# Fitting a nanobody to a tail assembly chaperone

How can one binder cover greasy side chains and also satisfy the charged groups beside them? That is the problem posed by this site on a tail assembly chaperone from Faecalibaculum rodentium, where partly hydrophobic helices adjoin acidic residues and a stretch of strand and loop. None of these nanobodies has been made or assayed; structures and outcomes alike are computed.

Target: MELIINEHPYNFRFGVGFLKDIQGRYKETSGNLTVQIPAGFKYQLAGMLDGDITALADILLTANKTETKRITPTELYGYLDDENTDIDVLVAEVVDFLSRANACKSLTKQVLEGIEKAKEEAKRYEEMKANKN

Starting nanobody: QVQLVESGGGLVQAGDSLRLSCAASGRTGSIRTMGWFRQAPGKERERVASIWLRTGYPDYADSVKGRFTISRDNAKRTLYLQMNTLKPEDTAVYYCAAVDEDKKLYWGQGTQVTVSS

Predicted complex (target, then binder):
Amino acid sequence: MELIINEHPYNFRFGVGFLKDIQGRYKETSGNLTVQIPAGFKYQLAGMLDGDITALADILLTANKTETKRITPTELYGYLDDENTDIDVLVAEVVDFLSRANACKSLTKQVLEGIEKAKEEAKRYEEMKANKN
Amino acid sequence: QVQLVESGGGLVQAGDSLRLSCAASGRTGSIRTMGWFRQAPGKERERVASIWLRTGYPDYADSVKGRFTISRDNAKRTLYLQMNTLKPEDTAVYYCAAVDEDKKLYWGQGTQVTVSS
Repeated sequence: MELIINEHPYNFRFGVGFLKDIQGRYKETSGNLTVQIPAGFKYQLAGMLDGDITALADILLTANKTETKRITPTELYGYLDDENTDIDVLVAEVVDFLSRANACKSLTKQVLEGIEKAKEEAKRYEEMKANKN
Repeated sequence: QVQLVESGGGLVQAGDSLRLSCAASGRTGSIRTMGWFRQAPGKERERVASIWLRTGYPDYADSVKGRFTISRDNAKRTLYLQMNTLKPEDTAVYYCAAVDEDKKLYWGQGTQVTVSS
């Protein structure tokens, strides 16, 4: 995957190196309590699809770490903050590459199917409540 | 600014089911994820299940997958954990948790679940 950021091309690879690196990231987001919060691939992908732009940023930074030309966090955040950057288009591109990558496509499919299942269950539940008063 | 209150714990036999509830109040509009954690005596608190509130996407610890179901009503003020086929190793204090958009973590006070053989 290639993005032009500040007139420089950067590459993003969703290979085995990406998957190993993102899977090993457990975040301690609980302040003073030692808790294992999920921060692996499926969690970050679900977060990106839920609208968490910081999950998108982490996925992109991790996918760039294996490439020769490295992007800084500051440079990437500036790109994501830019009004001219279409975040929805970018998310769709990331999902497309993840769905085709040998390392990630099975896990990506599981997340996408899980989200569709959750939406369908929520819709059926709402229809049942509306019919029962 | 967010208050979480768990209920539904109790003493049951192996193979039984329980449903836990978590009532959320206060400034709940900024909450992005909710979940259930558990802590057995002498062990660290561990994640059981979590749910992303916009998509409804759930995630489960391997030890409970296929047996436990996390859900939330459409008002998104109550979180549930349906626990089926309970085992003695599921014995713990179960905590409701919420994470807001600033990554701040909120905890309930917990509800005891005891599974006898």

Numbering runs sequentially along each chain, without an antibody scheme. Every replacement is in the nanobody, and each mutant is built on and compared with the best design so far, the template.

## 1. T55I

Thr55 in CDR2 hydrogen-bonds to target Asp50 through both backbone and side chain, and rests against target Ile115. With T55I in place, the binder is predicted to underperform the template. No reliable pose emerges. Isoleucine keeps the branched shape but lacks the hydroxyl, which the carboxylate probably needs as a partner.

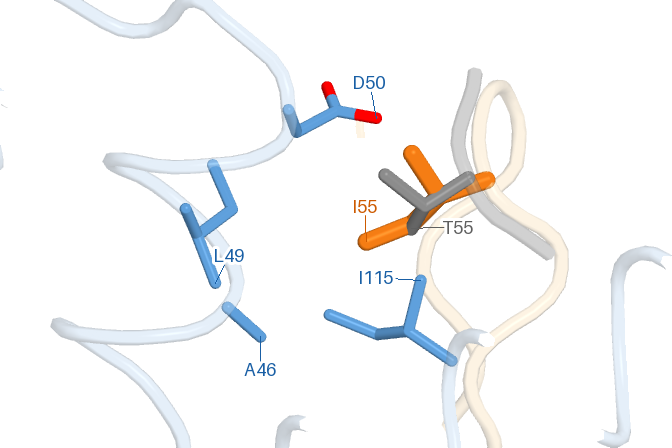
T55I near target Asp50 and Ile115, with the old side chain gray, the new one orange and target residues blue. Dashes in these pictures mark polar contacts in a single prediction; the text counts only contacts that most of the models share.

## 2. L53I, G56R, Y57I

In CDR2, Leu53 grazes target Asp50 and Gly56 grazes target Ala118, while Tyr57 lies across the target's Ala46, Val111, Gly114 and Ile115. This mutant is modelled as a far worse binder, with no dependable placement. Losing the broad ring over that helical patch is one plausible cause.

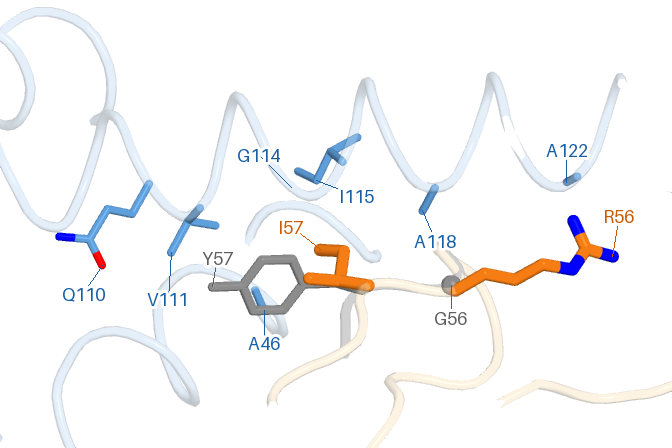
Y57I and G56R near target Ala46, Val111, Ile115 and Ala118.

## 3. R54N

Arg54 in CDR2 leans on target Asp50 and hydrogen-bonds to it through the backbone, without forming a salt bridge. The computation gives R54N tighter binding. Asn54 keeps those contacts and adds a hydrogen bond to the aspartate's backbone, and framework Asp73 gains one to target Tyr125. A short amide seems to fit here better than a long cation. R54N enters the template.

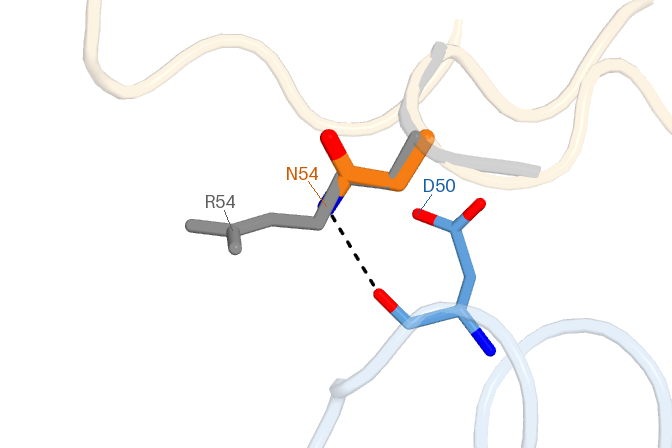
R54N beside target Asp50.

## 4. N54I, T55P, V99E

Asn54 and Thr55 both hydrogen-bond to target Asp50; Val99 in CDR3 only brushes target Ile37. These replacements are expected to weaken the complex greatly, and its geometry is uncertain. Isoleucine has no polar side chain and proline no backbone NH, so the hold on the aspartate probably suffers.

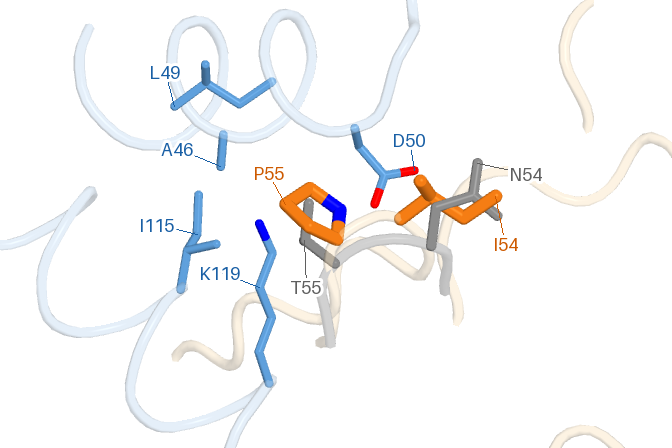
T55P and N54I, laid onto the earlier design's pose, near target Asp50 and Ile115.

## 5. R32I, T55I, G56H

Arg32 in CDR1 hydrogen-bonds to the backbone of target Gly51, Thr55 binds target Asp50, and Gly56 skims target Ala118. Predicted engagement fades sharply, leaving no trustworthy pose. T55I was already unfavorable alone, and the other replacements appear to add to the cost.

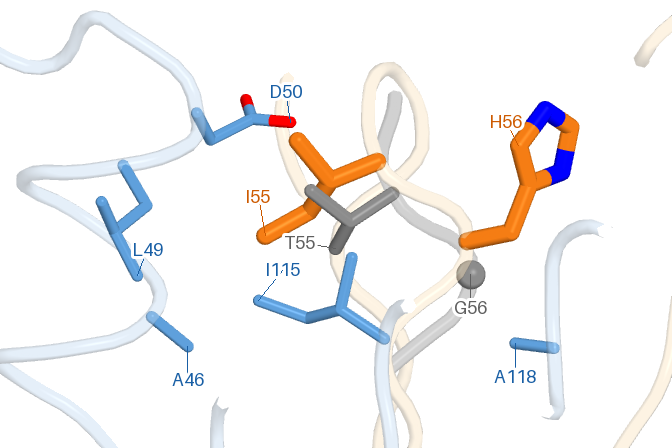
T55I and G56H near target Asp50, Ile115 and Ala118.

## 6. N54L, Y57L, V99A

Asn54 bonds to target Asp50, Tyr57 covers the helical patch, and Val99 sits at the edge of target Ile37. With these replacements, the binder is predicted to fall far short of the template and cannot be placed reliably. Leucine presumably substitutes for neither an amide's hydrogen bonding nor a ring's flat face.

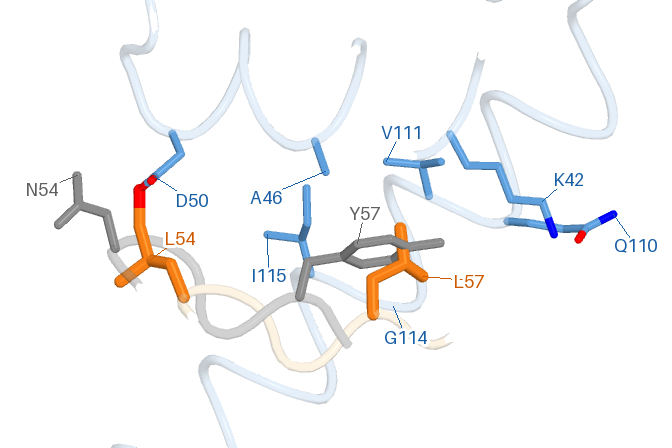
Y57L and N54L near target Ala46, Asp50, Val111 and Ile115.

## 7. N54Y, K103L, L105Y

Asn54 holds target Asp50. In CDR3, Lys103 forms a salt bridge with target Asp52, and Leu105 now rests on target Ile37. The mutant is a much worse binder in the model, with no settled pose. Added bulk or lost polar contacts could be responsible.

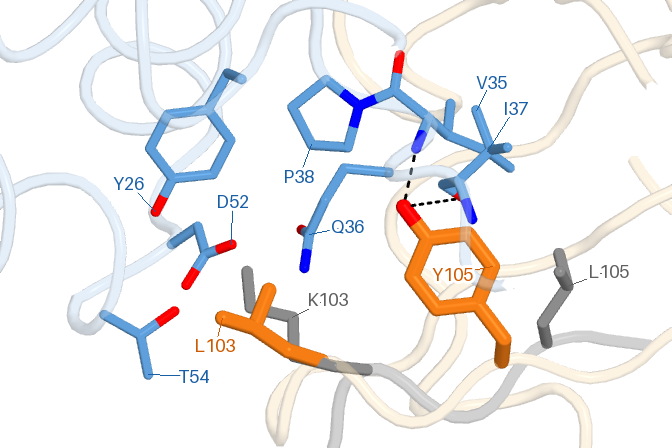
L105Y and K103L near target Val35, Ile37 and Asp52.

## 8. W52R, G56F, D59P

In CDR2, Trp52 lies against the target's Tyr43, Ala46, Gly47 and Asp50, while Gly56 and Asp59 lightly touch target Ala118 and Pro38, respectively. Computed binding is far weaker, and the arrangement is unresolved. Arginine probably suits this largely nonpolar helix face poorly, though proline could also distort the nanobody.

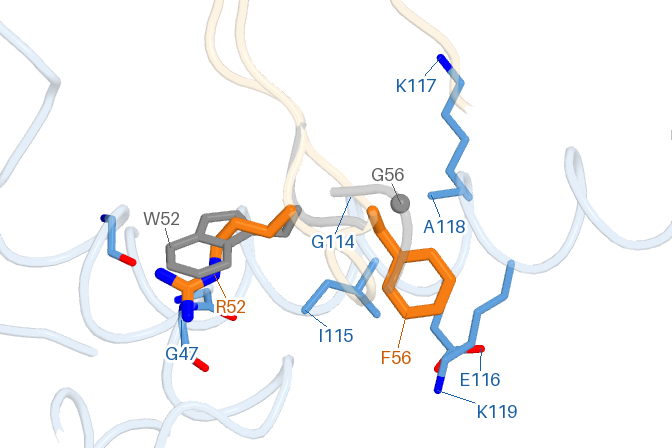
W52R and G56F, laid onto the earlier design's pose, near target Tyr43, Ala46 and Ala118.

## 9. Y57F, K103R, L105D

Tyr57 covers the helical patch, Lys103 pairs with target Asp52, and Leu105 meets target Ile37. The replacements are expected to weaken the complex severely, and no credible pose results. The first two are conservative, so I suspect the new carboxylate beside a hydrophobic residue, but nothing isolates it.

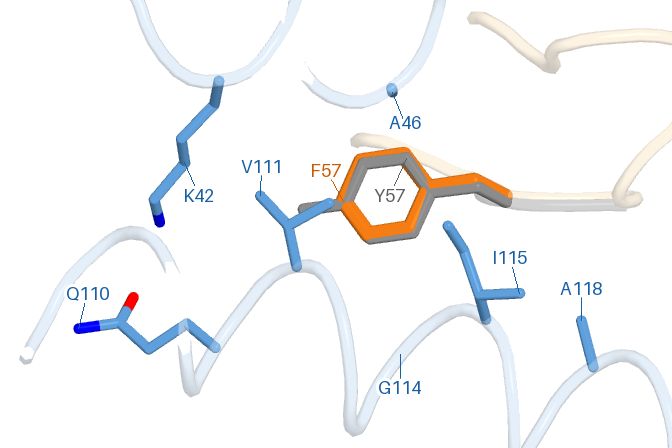
Y57F near target Ala46, Val111, Gly114 and Ile115.

## 10. R32Y, T55L, Y57E

Arg32 bonds to the backbone of target Gly51, Thr55 to target Asp50, and Tyr57 spans the helical patch. Modelled engagement drops steeply, without a definite pose. The likely trouble is mismatched polarity: hydrocarbon beside the aspartate and charge over the greasy surface.

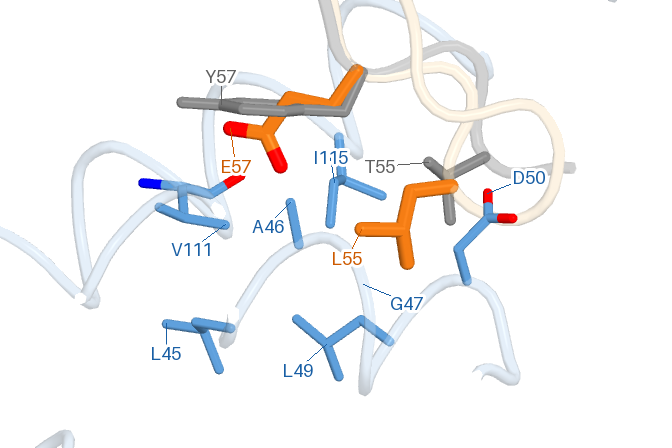
T55L and Y57E, laid onto the earlier design's pose, near target Asp50, Val111 and Ile115.

## 11. R32A, N54Y, T55R

Arg32 reaches target Gly51, while Asn54 and Thr55 share target Asp50. With all three replaced, the binder is predicted to trail the template badly and has no reliable placement. Arginine could in principle pair with the aspartate, but this turn may need small polar side chains more than opposite charge.

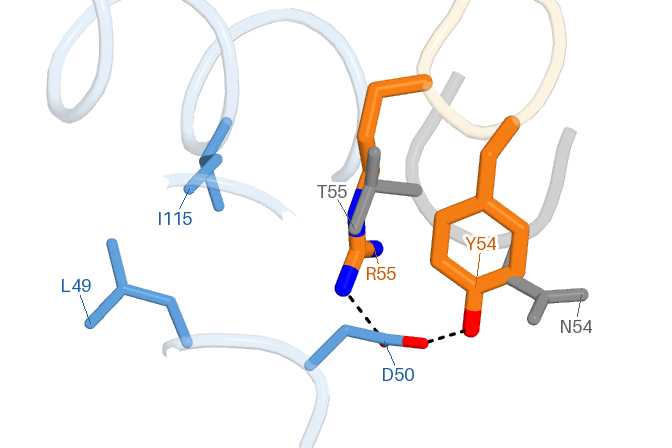
T55R and N54Y near target Leu49, Asp50 and Ile115.

## 12. R32N, W52F, K104Y

Arg32 bonds to the backbone of target Gly51, Trp52 sits on the helix bearing target Tyr43, and Lys104 in CDR3 has no persistent contact. This mutant is a far better binder by prediction, and becomes the template.

Asn32 gives up the hydrogen bond and just grazes target Asp50, and Tyr104 finds no lasting partner. Phe52 keeps the tryptophan's contacts, while the nanobody's Ser50 and Asp59 now meet target Tyr43, the serine with a hydrogen bond. The smaller ring may let them approach, although this mutant alone cannot assign the credit.

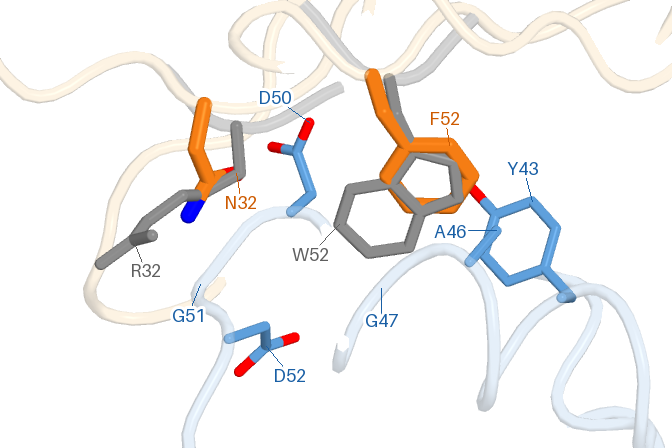
W52F and R32N near target Tyr43, Ala46, Asp50 and Gly51.

## 13. F52W

Phe52 contacts the target's Tyr43, Ala46, Gly47 and Asp50. Restoring tryptophan gives much weaker computed binding. The indole touches the same residues, but Ser50 and Asp59 lose target Tyr43. This reversal isolates position 52 and suggests that ring size matters through what it lets neighboring residues do.

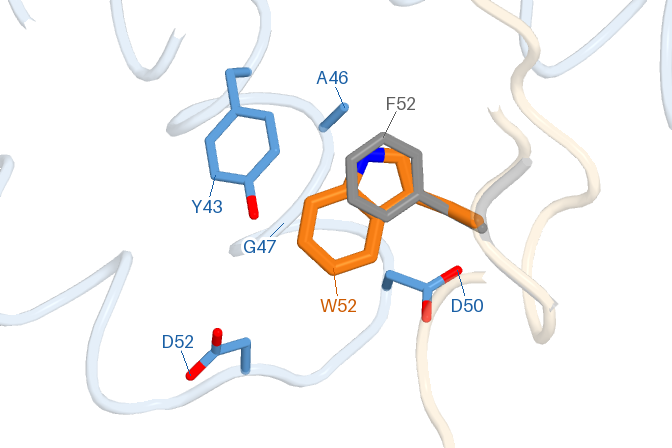
F52W near target Tyr43, Ala46, Gly47 and Asp50.

## 14. L53N

Leu53 makes only glancing contact with target Asp50. L53N is expected to weaken the complex. Asn53 is equally peripheral and gains no hydrogen bond, so the contacts do not explain the loss.

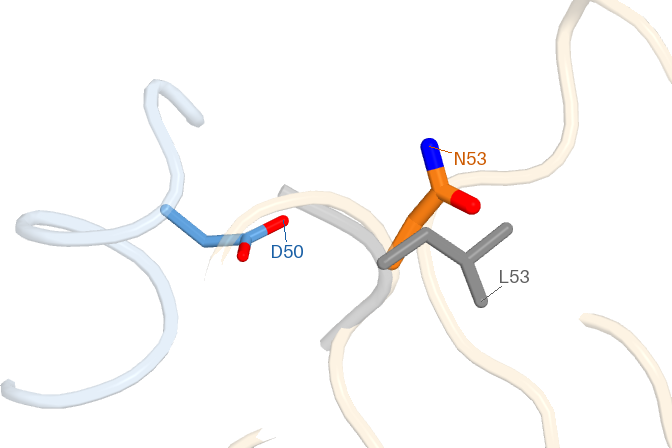
L53N beside target Asp50.

## 15. S50W

Ser50 in CDR2 touches and hydrogen-bonds to target Tyr43. With S50W, predicted engagement fades greatly. Trp50 still touches the tyrosine, but the hydrogen bond goes. The nanobody's Phe37, Arg47 and Asp59 also lose target Val35, Pro38 and Tyr43, respectively, as though the indole wedges the surfaces apart.

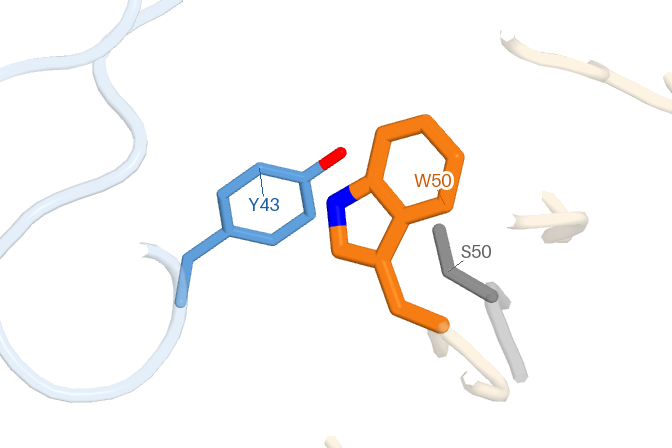
S50W beside target Tyr43.

## 16. F52I

Phe52 lies along the target helix from Tyr43 to Asp50. With F52I in place, the binder is predicted to perform far below the template, and its pose is uncertain. Hydrophobicity alone seems insufficient: a branched chain probably cannot cover target Ala46 and Gly47 as a flat ring does.

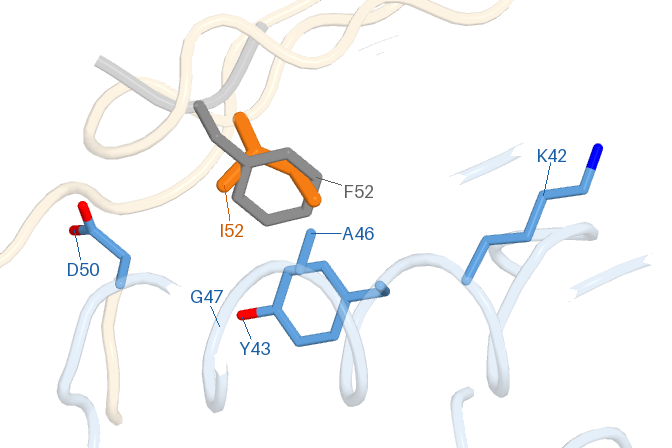
F52I near target Tyr43, Ala46, Gly47 and Asp50.

## 17. T33I, S50G, F52S

Thr33 in CDR1 brushes target Tyr43, Ser50 hydrogen-bonds to it, and Phe52 rests against it. The mutant is modelled as a much worse binder, with no convincing pose. Removing both the serine hydroxyl and the ring probably leaves that helix poorly covered.

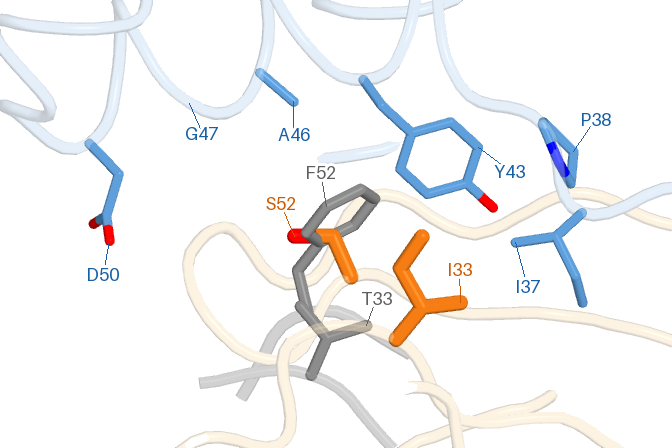
F52S and T33I near target Tyr43, Ala46 and Gly47.

## 18. L53N, K103T, L105I

Leu53 grazes target Asp50, Lys103 pairs with target Asp52, and Leu105 now lies on target Thr29. Computed binding is tighter, and all three replacements are kept.

The salt bridge is gone, but Thr103 meets target Lys27 and Thr29, Ile105 stays on Thr29, and both pair backbone to backbone with target Ser30. Asn53 bonds to target Asp50 through its backbone, and framework Trp107 bonds to the backbone of target Leu33. Nanobody Asp73 comes close to target Glu126, a possible repulsion.

Beta-branched residues favor extended backbones, which may promote the pairing. Since L53N was unfavorable alone, either the CDR3 changes outweigh it or it behaves differently alongside them.

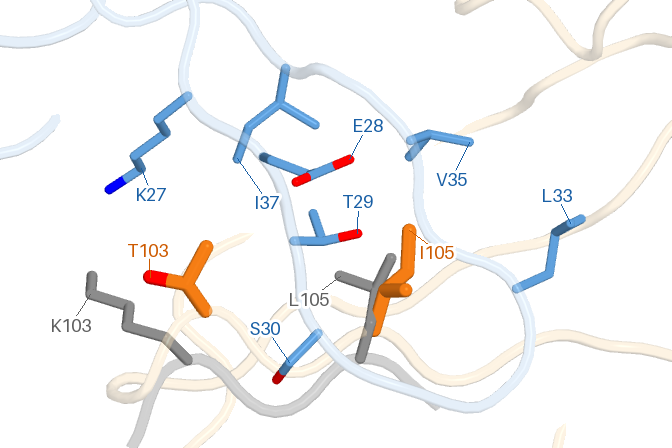
K103T and L105I near target Lys27, Thr29, Ser30 and Leu33.

## The resulting design

Mutant 18 is the best overall, with a confidently modelled interface and far better predicted binding than the start. It carries R32N, W52F, L53N, R54N, K103T, K104Y and L105I.

Final nanobody: QVQLVESGGGLVQAGDSLRLSCAASGRTGSINTMGWFRQAPGKERERVASIFNNTGYPDYADSVKGRFTISRDNAKRTLYLQMNTLKPEDTAVYYCAAVDEDTYIYWGQGTQVTVSS

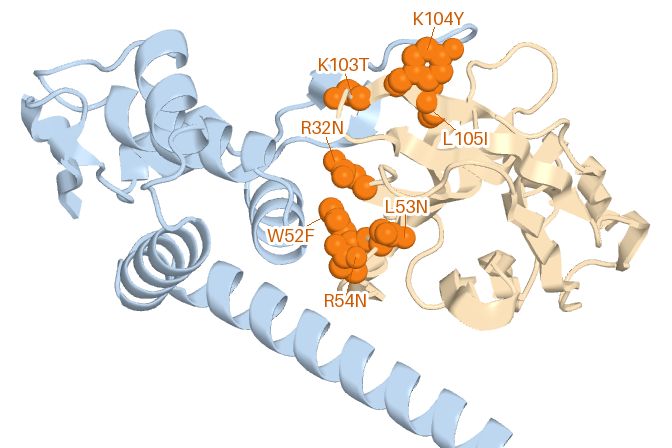
The final complex, with the target pale blue, the nanobody pale orange and side chains that differ from the start as orange spheres.

## What this target wants

The predictions favor small polar residues around target Asp50, with the nanobody's Asn54 and Thr55 bonding through both backbone and side chain. At target Tyr43 they favor a small hydroxyl at nanobody position 50 and phenylalanine at 52, where tryptophan seems too large and isoleucine the wrong shape. Tyr57 covers the target's Ala46, Val111, Gly114 and Ile115; every mutant replacing it fares worse, though none changes it alone.

Along the target's loop, the models favor backbone pairing with Ser30 by nanobody Thr103 and Ile105, although neither is tested singly. Framework Phe37, Arg45 and Trp107 cover target Leu33 and Val35, and framework Asp73 reaches target Tyr125 and Lys129.

The predictions argue against bulk at nanobody position 50, hydrophobic replacements at 54 or 55, and, less certainly, charge over the nonpolar helix faces. The salt bridge to target Asp52 appears dispensable when backbone hydrogen bonds take its place.